Mutating a nanobody against a bacterial cupin domain-containing protein

Target, a cupin domain-containing protein: MSFENKYEVTSFNADINEFKVQAIFNDSYSKEIQILMPKGSMMQEHSAPAPIIVQVLKGEIDFIIDNKANNLKEFDCIRVKANIAHSLIAKDNSIIRLSLFKNDTFSRVCSVKIKQ

Starting nanobody (VHH), numbered sequentially along the chain: QVQLVESGGGLVQAGGSLRLACIASGRTSSINIMAWFRQAPGKEREFVAAILWRSGSPYYGESVKGRFTISRDNAKNTVYLQMNRLKPEDTAVYFCAALRKFFGNLLKESSYDFWGQGTQVTVSS

Structure prediction before any mutation:
């Protein structure tokens, strides 16, 4: 569905019961994704074909690049260049906002393995 | 195939300390996380602590945070659990576990691929 109104009001707030990836905005104007990560959940190492911004809206995560854990707390933000491999661990129940740019897609994010 | 062998368990008085070790052997290059779980009689296995093998970042269960320290020696393929200020409720069989793929939930035993045989820790009052 395309973005036809003058504006939209929404929220990234949600209950964190299970790992979930959801597109909040996903069109030609913007791609903004909510990721719900229960405490202890992990996202396997992956990369994006374009730069990304990852912001913690609630909770706390470790964002891992080159075997270095970057601890991000509520409101903290990390910007990552294209093709840089990263993985994530939730240290507490967390809500994450993920901004995608250029030709990156919601389906790529959904393909990241988090459980078998 | 990975084999995990725990050691260092025993009997100790409340307030005391013990140090557990877990030596990994076999195809260890695929290990991403090493962890300790424990099982008291009549209870399910409980997460104790985990360590990211390459970064050394540790994670702790709430009941042991501040008292237990997990560490590793990559050259010896060994993970350690230093247990201080032990309480009778810490009495359990302690299991070493290893997780290959970096997905799932590190707090859940179902995420772990390899398990040791366990070592008994008994804390007397």
């Amino acid at each position: 569905m395309s973005f036809e109104n003058k504006y939209e009001v929404t929220s990234f707030n949600a209950d964190i019961n299970e790992f979930k990836v959801q597109a909040i905005f996903n069109d030609s104007y913007s791609k903004e994704i909510q990721i719900l990560m229960p405490k202890g959940s992990m996202m396997q190492e992956h990369s994006a074909p374009a730069p990304i911004i990852v912001q913690v809206l609630k909770g706390e995560i470790d964002f891992i690049i080159d075997n270095k854990a970057n601890n991000l707390k509520e409101f903290d933000c990390i910007r990552v260049k294209a093709n840089i491999a990263h993985s994530l661990i939730a240290k507490d129940n967390s809500i994450i906002r993920l901004s995608l740019f250029k030709n990156d897609t919601f389906s790529r994010v959904c393909s990241v393995k988090i459980k078998q | 195939q990975v084999q995990l062998v725990e050691s260092g368990g025993g009997l100790v008085q409340a307030g005391g300390s013990l140090r557990l070790a877990c030596i990994a052997s076999g195809r260890t290059s695929s290990i991403n996380i090493m962890a300790w779980f424990r099982q008291a009689p009549g209870k399910e296995r409980e997460f104790v602590a985990a360590i990211l093998w390459r970064s050394g970042s540790p994670y702790y269960g709430e009941s042991v945070k501040g008292r237990f320290t997990i560490s590793r020696d990559n050259a010896k393929n060994t993970v350690y659990l230093q247990m201080n200020r032990l309480k009778p409720e810490d009495t359990a069989v302690y299991f070493c576990a290893a997780l290959r793929k970096f997905f799932g939930n590190l707090l859940k035993e179902s995420s772990y691929d390899f398990w040791g045989q366990g070592t008994q820790v008994t804390v007397s009052s």

All structures and binding effects here were predicted by evaluating computer-generated interfaces, and none was measured.

1. Introduced into the starting binder, S55A+F102Y was a predicted improvement for binding. In CDR2, S55 had only grazed target N67, whereas A55 rested against target K68 and A69. In CDR3, Y102 kept the phenylalanine's contacts with target M42, I64, S87 and I89 and its backbone hydrogen bond to Q44. Binder S57 also gained hydrogen bonds to target D62 and K91, and the backbone of binder P58 bonded to K91. A better-seated CDR2 may explain the gain, though neither mutation could be credited alone. This candidate became the parent sequence.

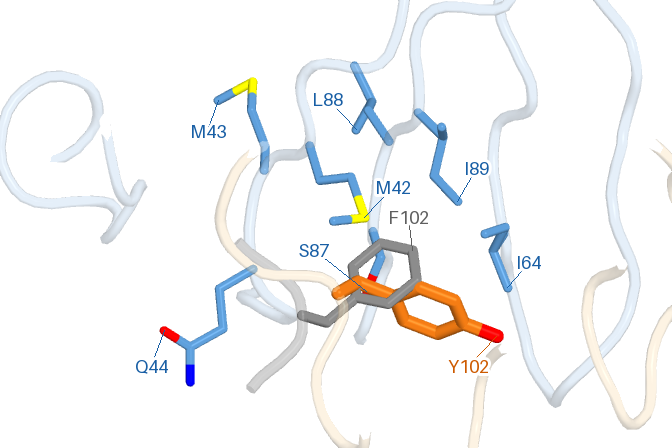
F102Y among target M42, Q44, I64, S87 and I89, with the old side chain in gray, the new one in orange and target residues in blue. Each close-up shows one of several predicted models, with close polar atoms joined by dashes; the discussion ignores those that don't recur across predictions.

2. If P58K+Y102T was made, the binder was expected to bind the target about equally well. K58 retained the backbone hydrogen bond to target K91, which needs no particular side chain. The small T102 gave up the tyrosine's packing and backbone bond, only brushing target M42 through E45. Binder A55 shifted from target K68 and A69 to N67, and binder R54 lost a hydrogen bond to N67. The contacts did not explain why these losses cost so little. The parent sequence was kept.

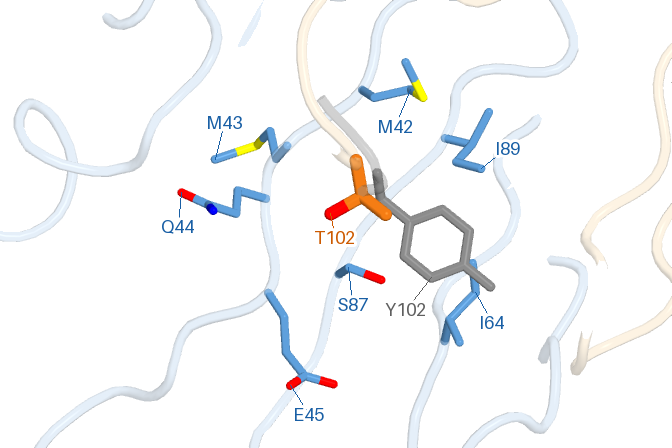
Y102T with target M42, M43, Q44, E45, I64, S87 and I89.

3. With L106V, the binder likely ranked alongside the parent sequence in predicted binding. This CDR3 residue still hydrogen-bonded to target G40, backbone to backbone, and still lay against G40 and M42. The shorter valine no longer reached target I89, suggesting that this particular contact was dispensable. The mutation was not carried forward.

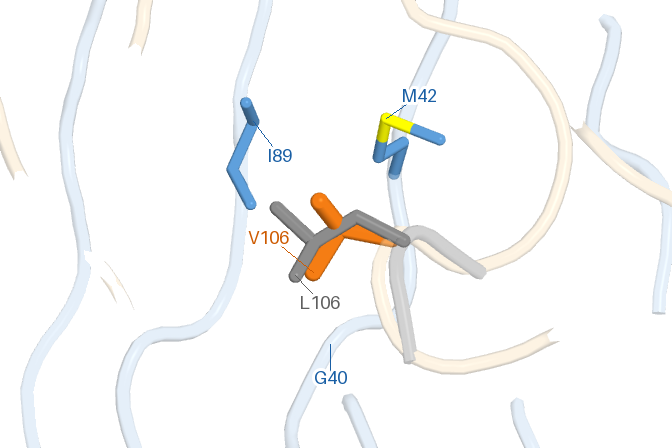
L106V beside target G40, M42 and I89.

4. Versus the parent sequence, Y59P was predicted to bind far worse. In CDR2, Y59 had hydrogen-bonded to target D62 while lying against I89 and K91. The proline candidate could not be placed reliably on the target, so its contacts were unknown. Proline has neither the ring's reach nor its hydroxyl, and it constrains the backbone, any of which could have contributed. Y59 stayed.

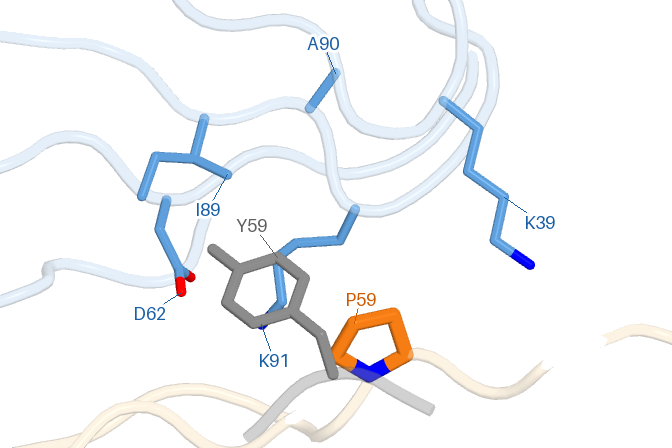
Y59P with target K39, D62, I89, A90 and K91.

5. As a result of L106M, predicted affinity toward the target was neither gained nor lost. Methionine, flexible and similarly nonpolar, reproduced the leucine's backbone bond to target G40 and its packing against G40, M42 and I89. Nearby, binder F103 lost contact with target Q44 at no evident cost. The parent sequence stood.

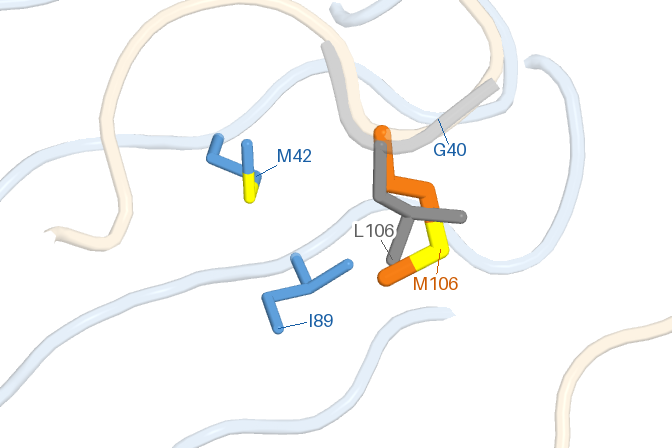
L106M next to target G40, M42 and I89.

6. Introduced into the parent sequence, Y59Q was a predicted setback for binding. Glutamine can donate hydrogen bonds, but it did not take over the tyrosine's bond to target D62, and made only glancing contact with target K39, G40, I89, A90 and K91. A flexible polar chain seemed a poor substitute for a flat ring that holds its hydroxyl in position. The candidate was dropped.

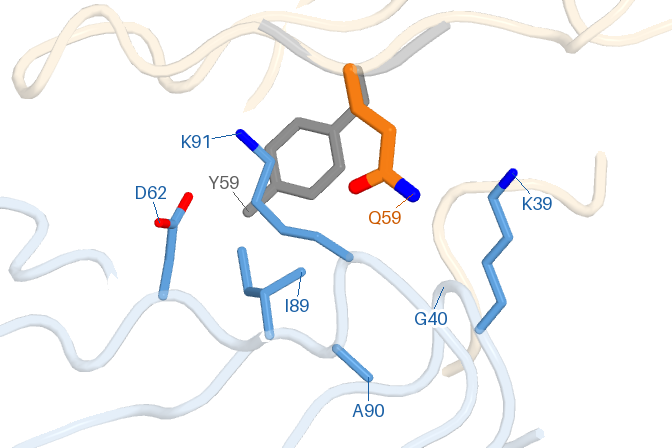
Y59Q near target K39, G40, D62, I89, A90 and K91.

7. If F103I was made, the binder was expected to bind the target better. In the parent sequence, this CDR3 phenylalanine lay against target Q44 and the loop residues K113, I114 and K115. Isoleucine kept Q44, I114 and K115 and exchanged K113 for the terminal Q116. A compact, branched side chain may have fitted this end of the target more comfortably, although the contacts changed too little to settle the reason. F103I joined the parent sequence.

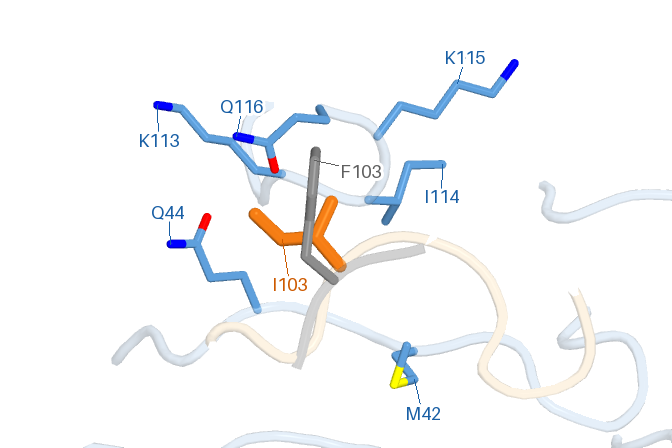
F103I with target M42, Q44, K113, I114, K115 and Q116.

8. With R100E, the binder likely ranked level with the parent sequence in modelled binding. Neither arginine nor glutamate at this CDR3 position made a lasting contact with the target. The charge reversal presumably sat too far from the interface to matter, and R100 was retained.

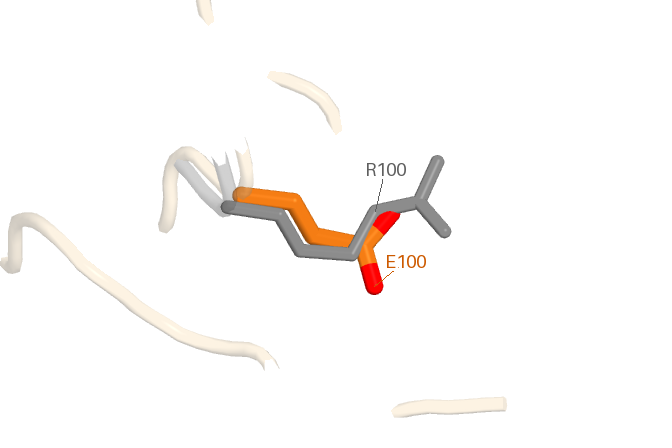
R100E, with no target residue close enough to be drawn.

9. Versus the parent sequence, Y59D was computed to bind worse. The aspartate stayed in contact with target K91 and formed a salt bridge with it, while binder I103 picked up target K113. However, the hydrogen bond to target D62 and the packing against I89 disappeared. The new ion pair apparently could not make up for them, and a carboxylate near D62 may also have been repelled. The mutation was discarded.

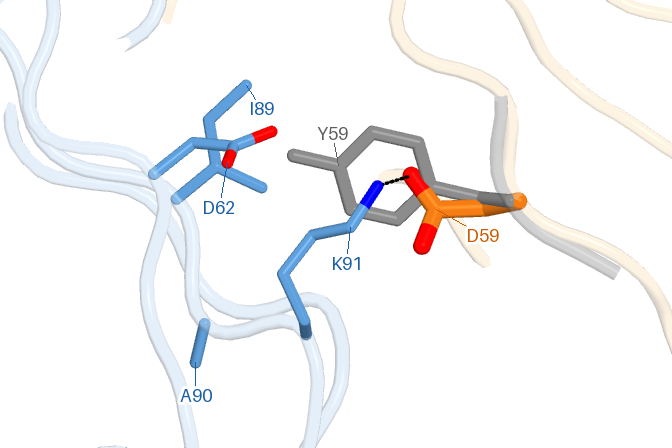
Y59D beside target D62, I89, A90 and K91.

10. As a result of S57N+G104W, much of the predicted affinity was lost. S57 in CDR2 had hydrogen-bonded to target D62 and K91, and G104 in CDR3 had made backbone hydrogen bonds with target M42 and I114. No trustworthy bound arrangement emerged for the candidate. Tryptophan could have crowded the close backbone approach that glycine allowed, but its effect could not be separated from the asparagine's. Neither mutation was kept.

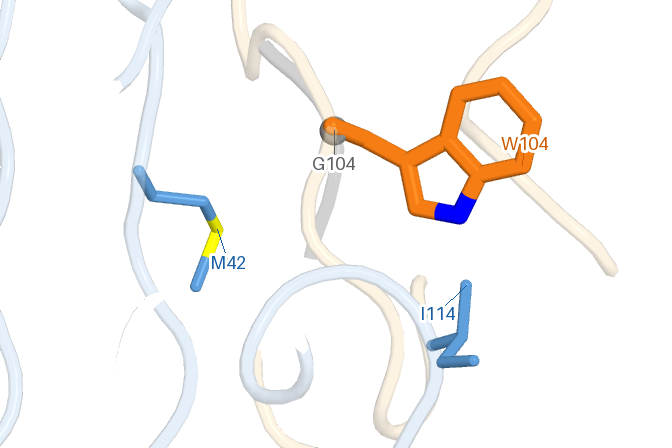
G104W with target M42 and I114.

11. Introduced into the parent sequence, G104I was a large predicted setback for binding. Again the model gave no dependable complex, this time with S57 intact, so replacing the glycine was sufficient. With its backbone bonded to target M42 and I114, position 104 probably had no room for a bulky side chain. Glycine may also have permitted a backbone shape that other residues resist. G104 stayed.

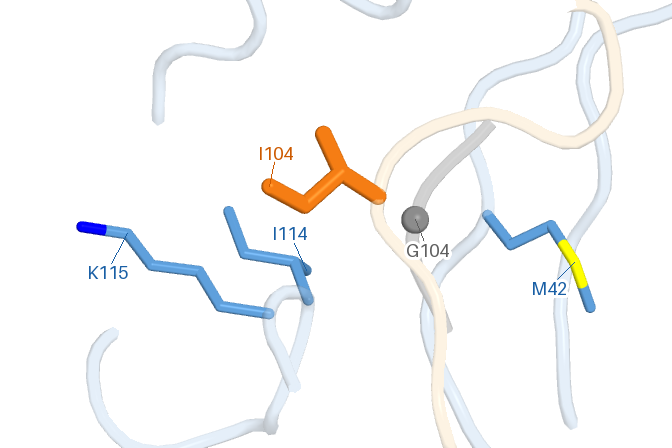
G104I near target M42, I114 and K115.

12. If P58V was made, the binder was expected to bind about as well as before. Valine preserved the backbone hydrogen bond to target K91, as lysine had, suggesting that the proline ring was not required. Binder S57 lost its own bond to K91, and binder I103 gained contact with target K113. The parent sequence was unchanged.

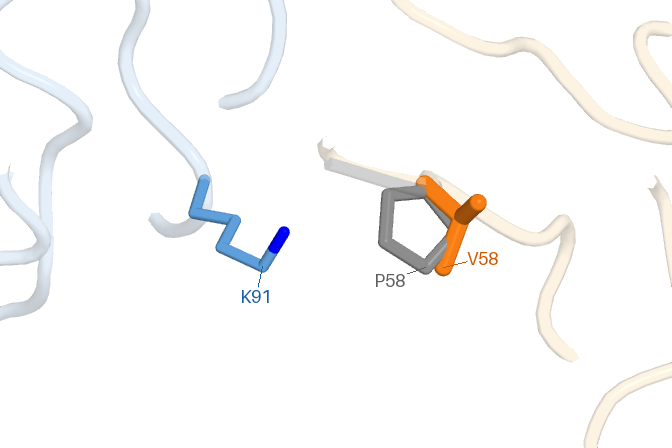
P58V next to target K91.

13. With G104Y, the binder likely ranked far below the parent sequence in predicted binding. The tyrosine leaned on target K115, but the backbone bonds to target M42 and I114 were gone. The disruption spread: binder Y102 left target M42, and binder S57 lost its bonds to target D62 and K91. This suggested that bulk at position 104 pushed CDR3 out of place and unsettled CDR2 with it. The candidate was set aside.

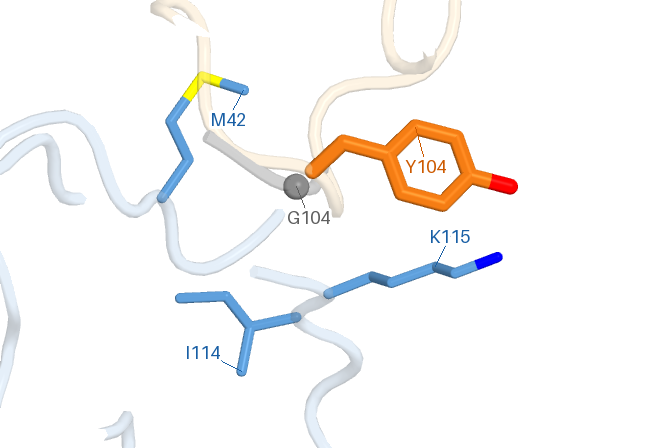
G104Y with target M42, I114 and K115.

14. Versus the parent sequence, Y59W+N105I was predicted to bind far worse. W59 still covered target I89 and K91 but made no hydrogen bond to D62. In CDR3, I105 still lay against target G40 and S41 but, lacking the asparagine's amide, lost the bond to the K39 backbone. Binder L106 also left target I89, and binder L107 left G40. Nonpolar contact seemed unable to replace the polar links, though the loss could not be assigned to either mutation. Both were dropped.

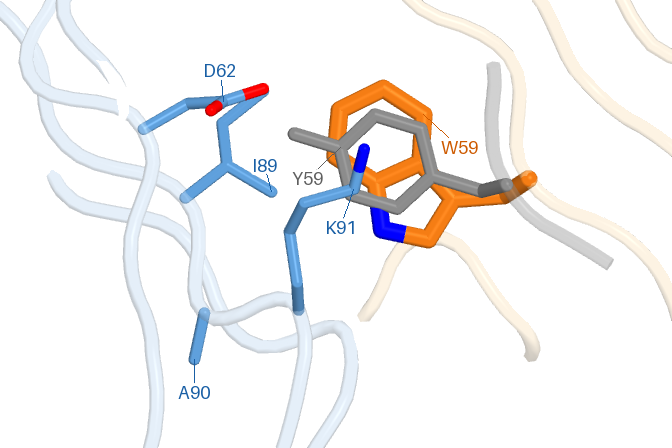
Y59W beside target D62, I89, A90 and K91.

15. As a result of N32K, predicted affinity toward the target was gained. N32 in CDR1 had no persistent target contact, while the longer lysine just reached target N67. Binder I103 also added target K113, but that contact had appeared in candidates predicted to be no better. With no new hydrogen bond or salt bridge, the contacts left the gain largely unexplained. N32K entered the parent sequence.

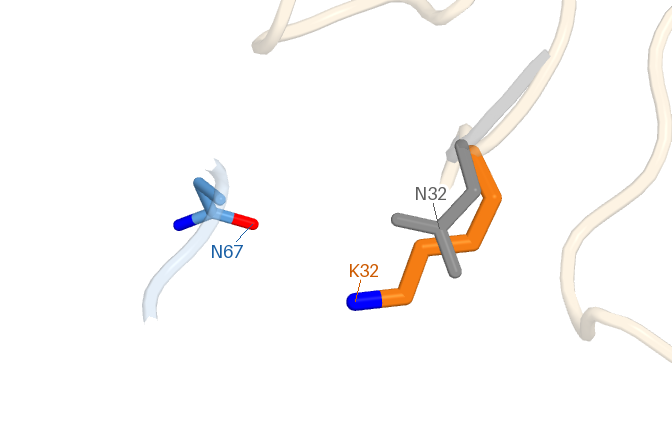
N32K near target N67.

16. Introduced into this updated parent sequence, L106M was a neutral change for predicted binding. Methionine once more matched the leucine's backbone bond to target G40 and its contacts with G40, M42 and I89. Taken with the valine candidate, this suggested that several aliphatic shapes could serve here. L106 was kept.

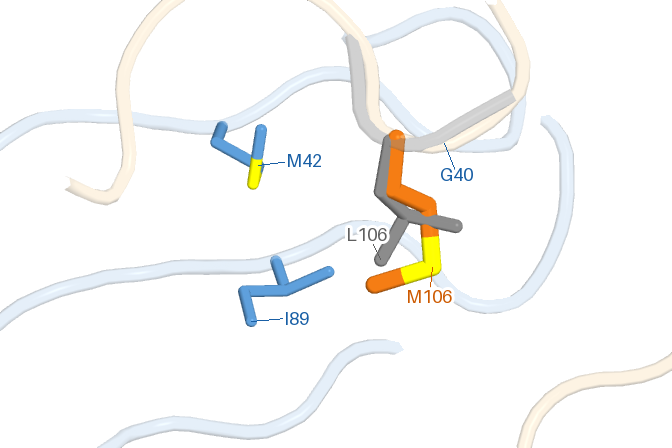
L106M with target G40, M42 and I89.

17. If K32S+L107I was made, the binder was expected to bind the target worse. S32 gave up the lysine's light touch on target N67. In CDR3, L107 had sat against target K39 and G40, which isoleucine, branching closer to the backbone, only skimmed. Removing the previously favorable lysine and loosening this packing could each have contributed. The parent sequence remained in place.

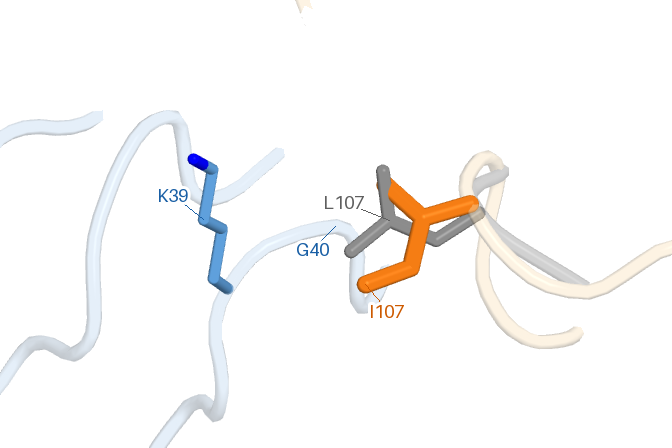
L107I beside target K39 and G40.

18. With Y102L, the binder likely ranked alongside the parent sequence in computed binding. Leucine kept the backbone bond to target Q44 and the nonpolar contacts with M42 and I89, but fell short of I64 and S87. Binder A55 also lost target A69. As with the threonine candidate, the result suggested that an aromatic ring was not essential here. The mutation was not adopted.

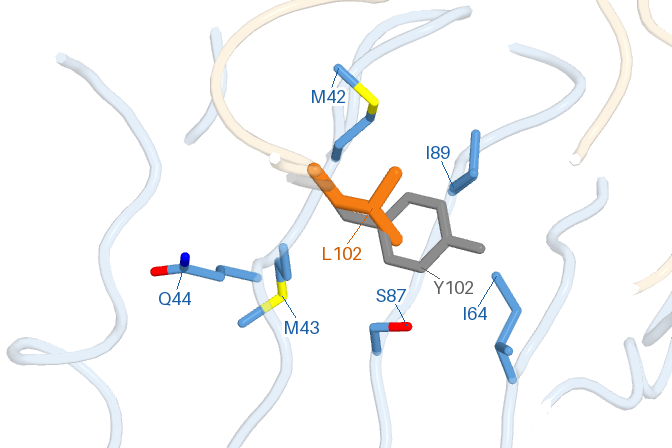
Y102L among target M42, M43, Q44, I64, S87 and I89.

The best design was candidate 15, carrying N32K+S55A+F102Y+F103I. It was predicted to bind far better than the starting nanobody, with a confidently modelled interface.

Final sequence: QVQLVESGGGLVQAGGSLRLACIASGRTSSIKIMAWFRQAPGKEREFVAAILWRAGSPYYGESVKGRFTISRDNAKNTVYLQMNRLKPEDTAVYFCAALRKYIGNLLKESSYDFWGQGTQVTVSS

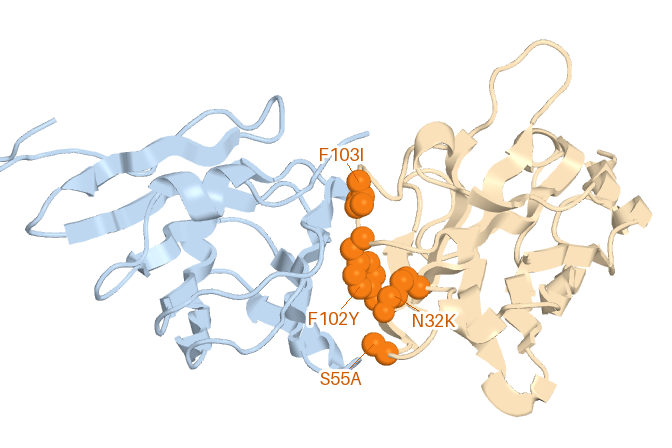
The whole final complex, with the target in pale blue, the binder in pale orange and side chains that differ from the start as orange spheres.

Against this target, the predictions favored a CDR3 lying backbone to backbone along target G40, M42 and Q44. Glycine at binder position 104, also bonded to target I114, appeared central, since every bulky replacement fared far worse. In CDR2, they favored tyrosine at 59, combining a hydrogen bond to target D62 with packing against I89 and K91. Proline, glutamine and aspartate each lowered predicted binding there, even when a salt bridge formed.

Around these anchors, the models preferred isoleucine to phenylalanine at binder 103 and lysine to asparagine at 32. Alanine at 55 and tyrosine at 102 were favored as a pair. Binder S57, N105 and L107 seemed worth keeping for their hydrogen bonds or close packing, although each was changed only alongside another mutation. Binder L52, R54 and E62, the last forming a salt bridge with target K39, made contacts but went untested.

There was more freedom at binder 58, 100, 102 and 106, with 102 and 106 accepting several side chains over the nonpolar surface around target M42 and I89. Above all, the predictions favored avoiding bulk at binder 104 and avoiding loss of the tyrosine at 59.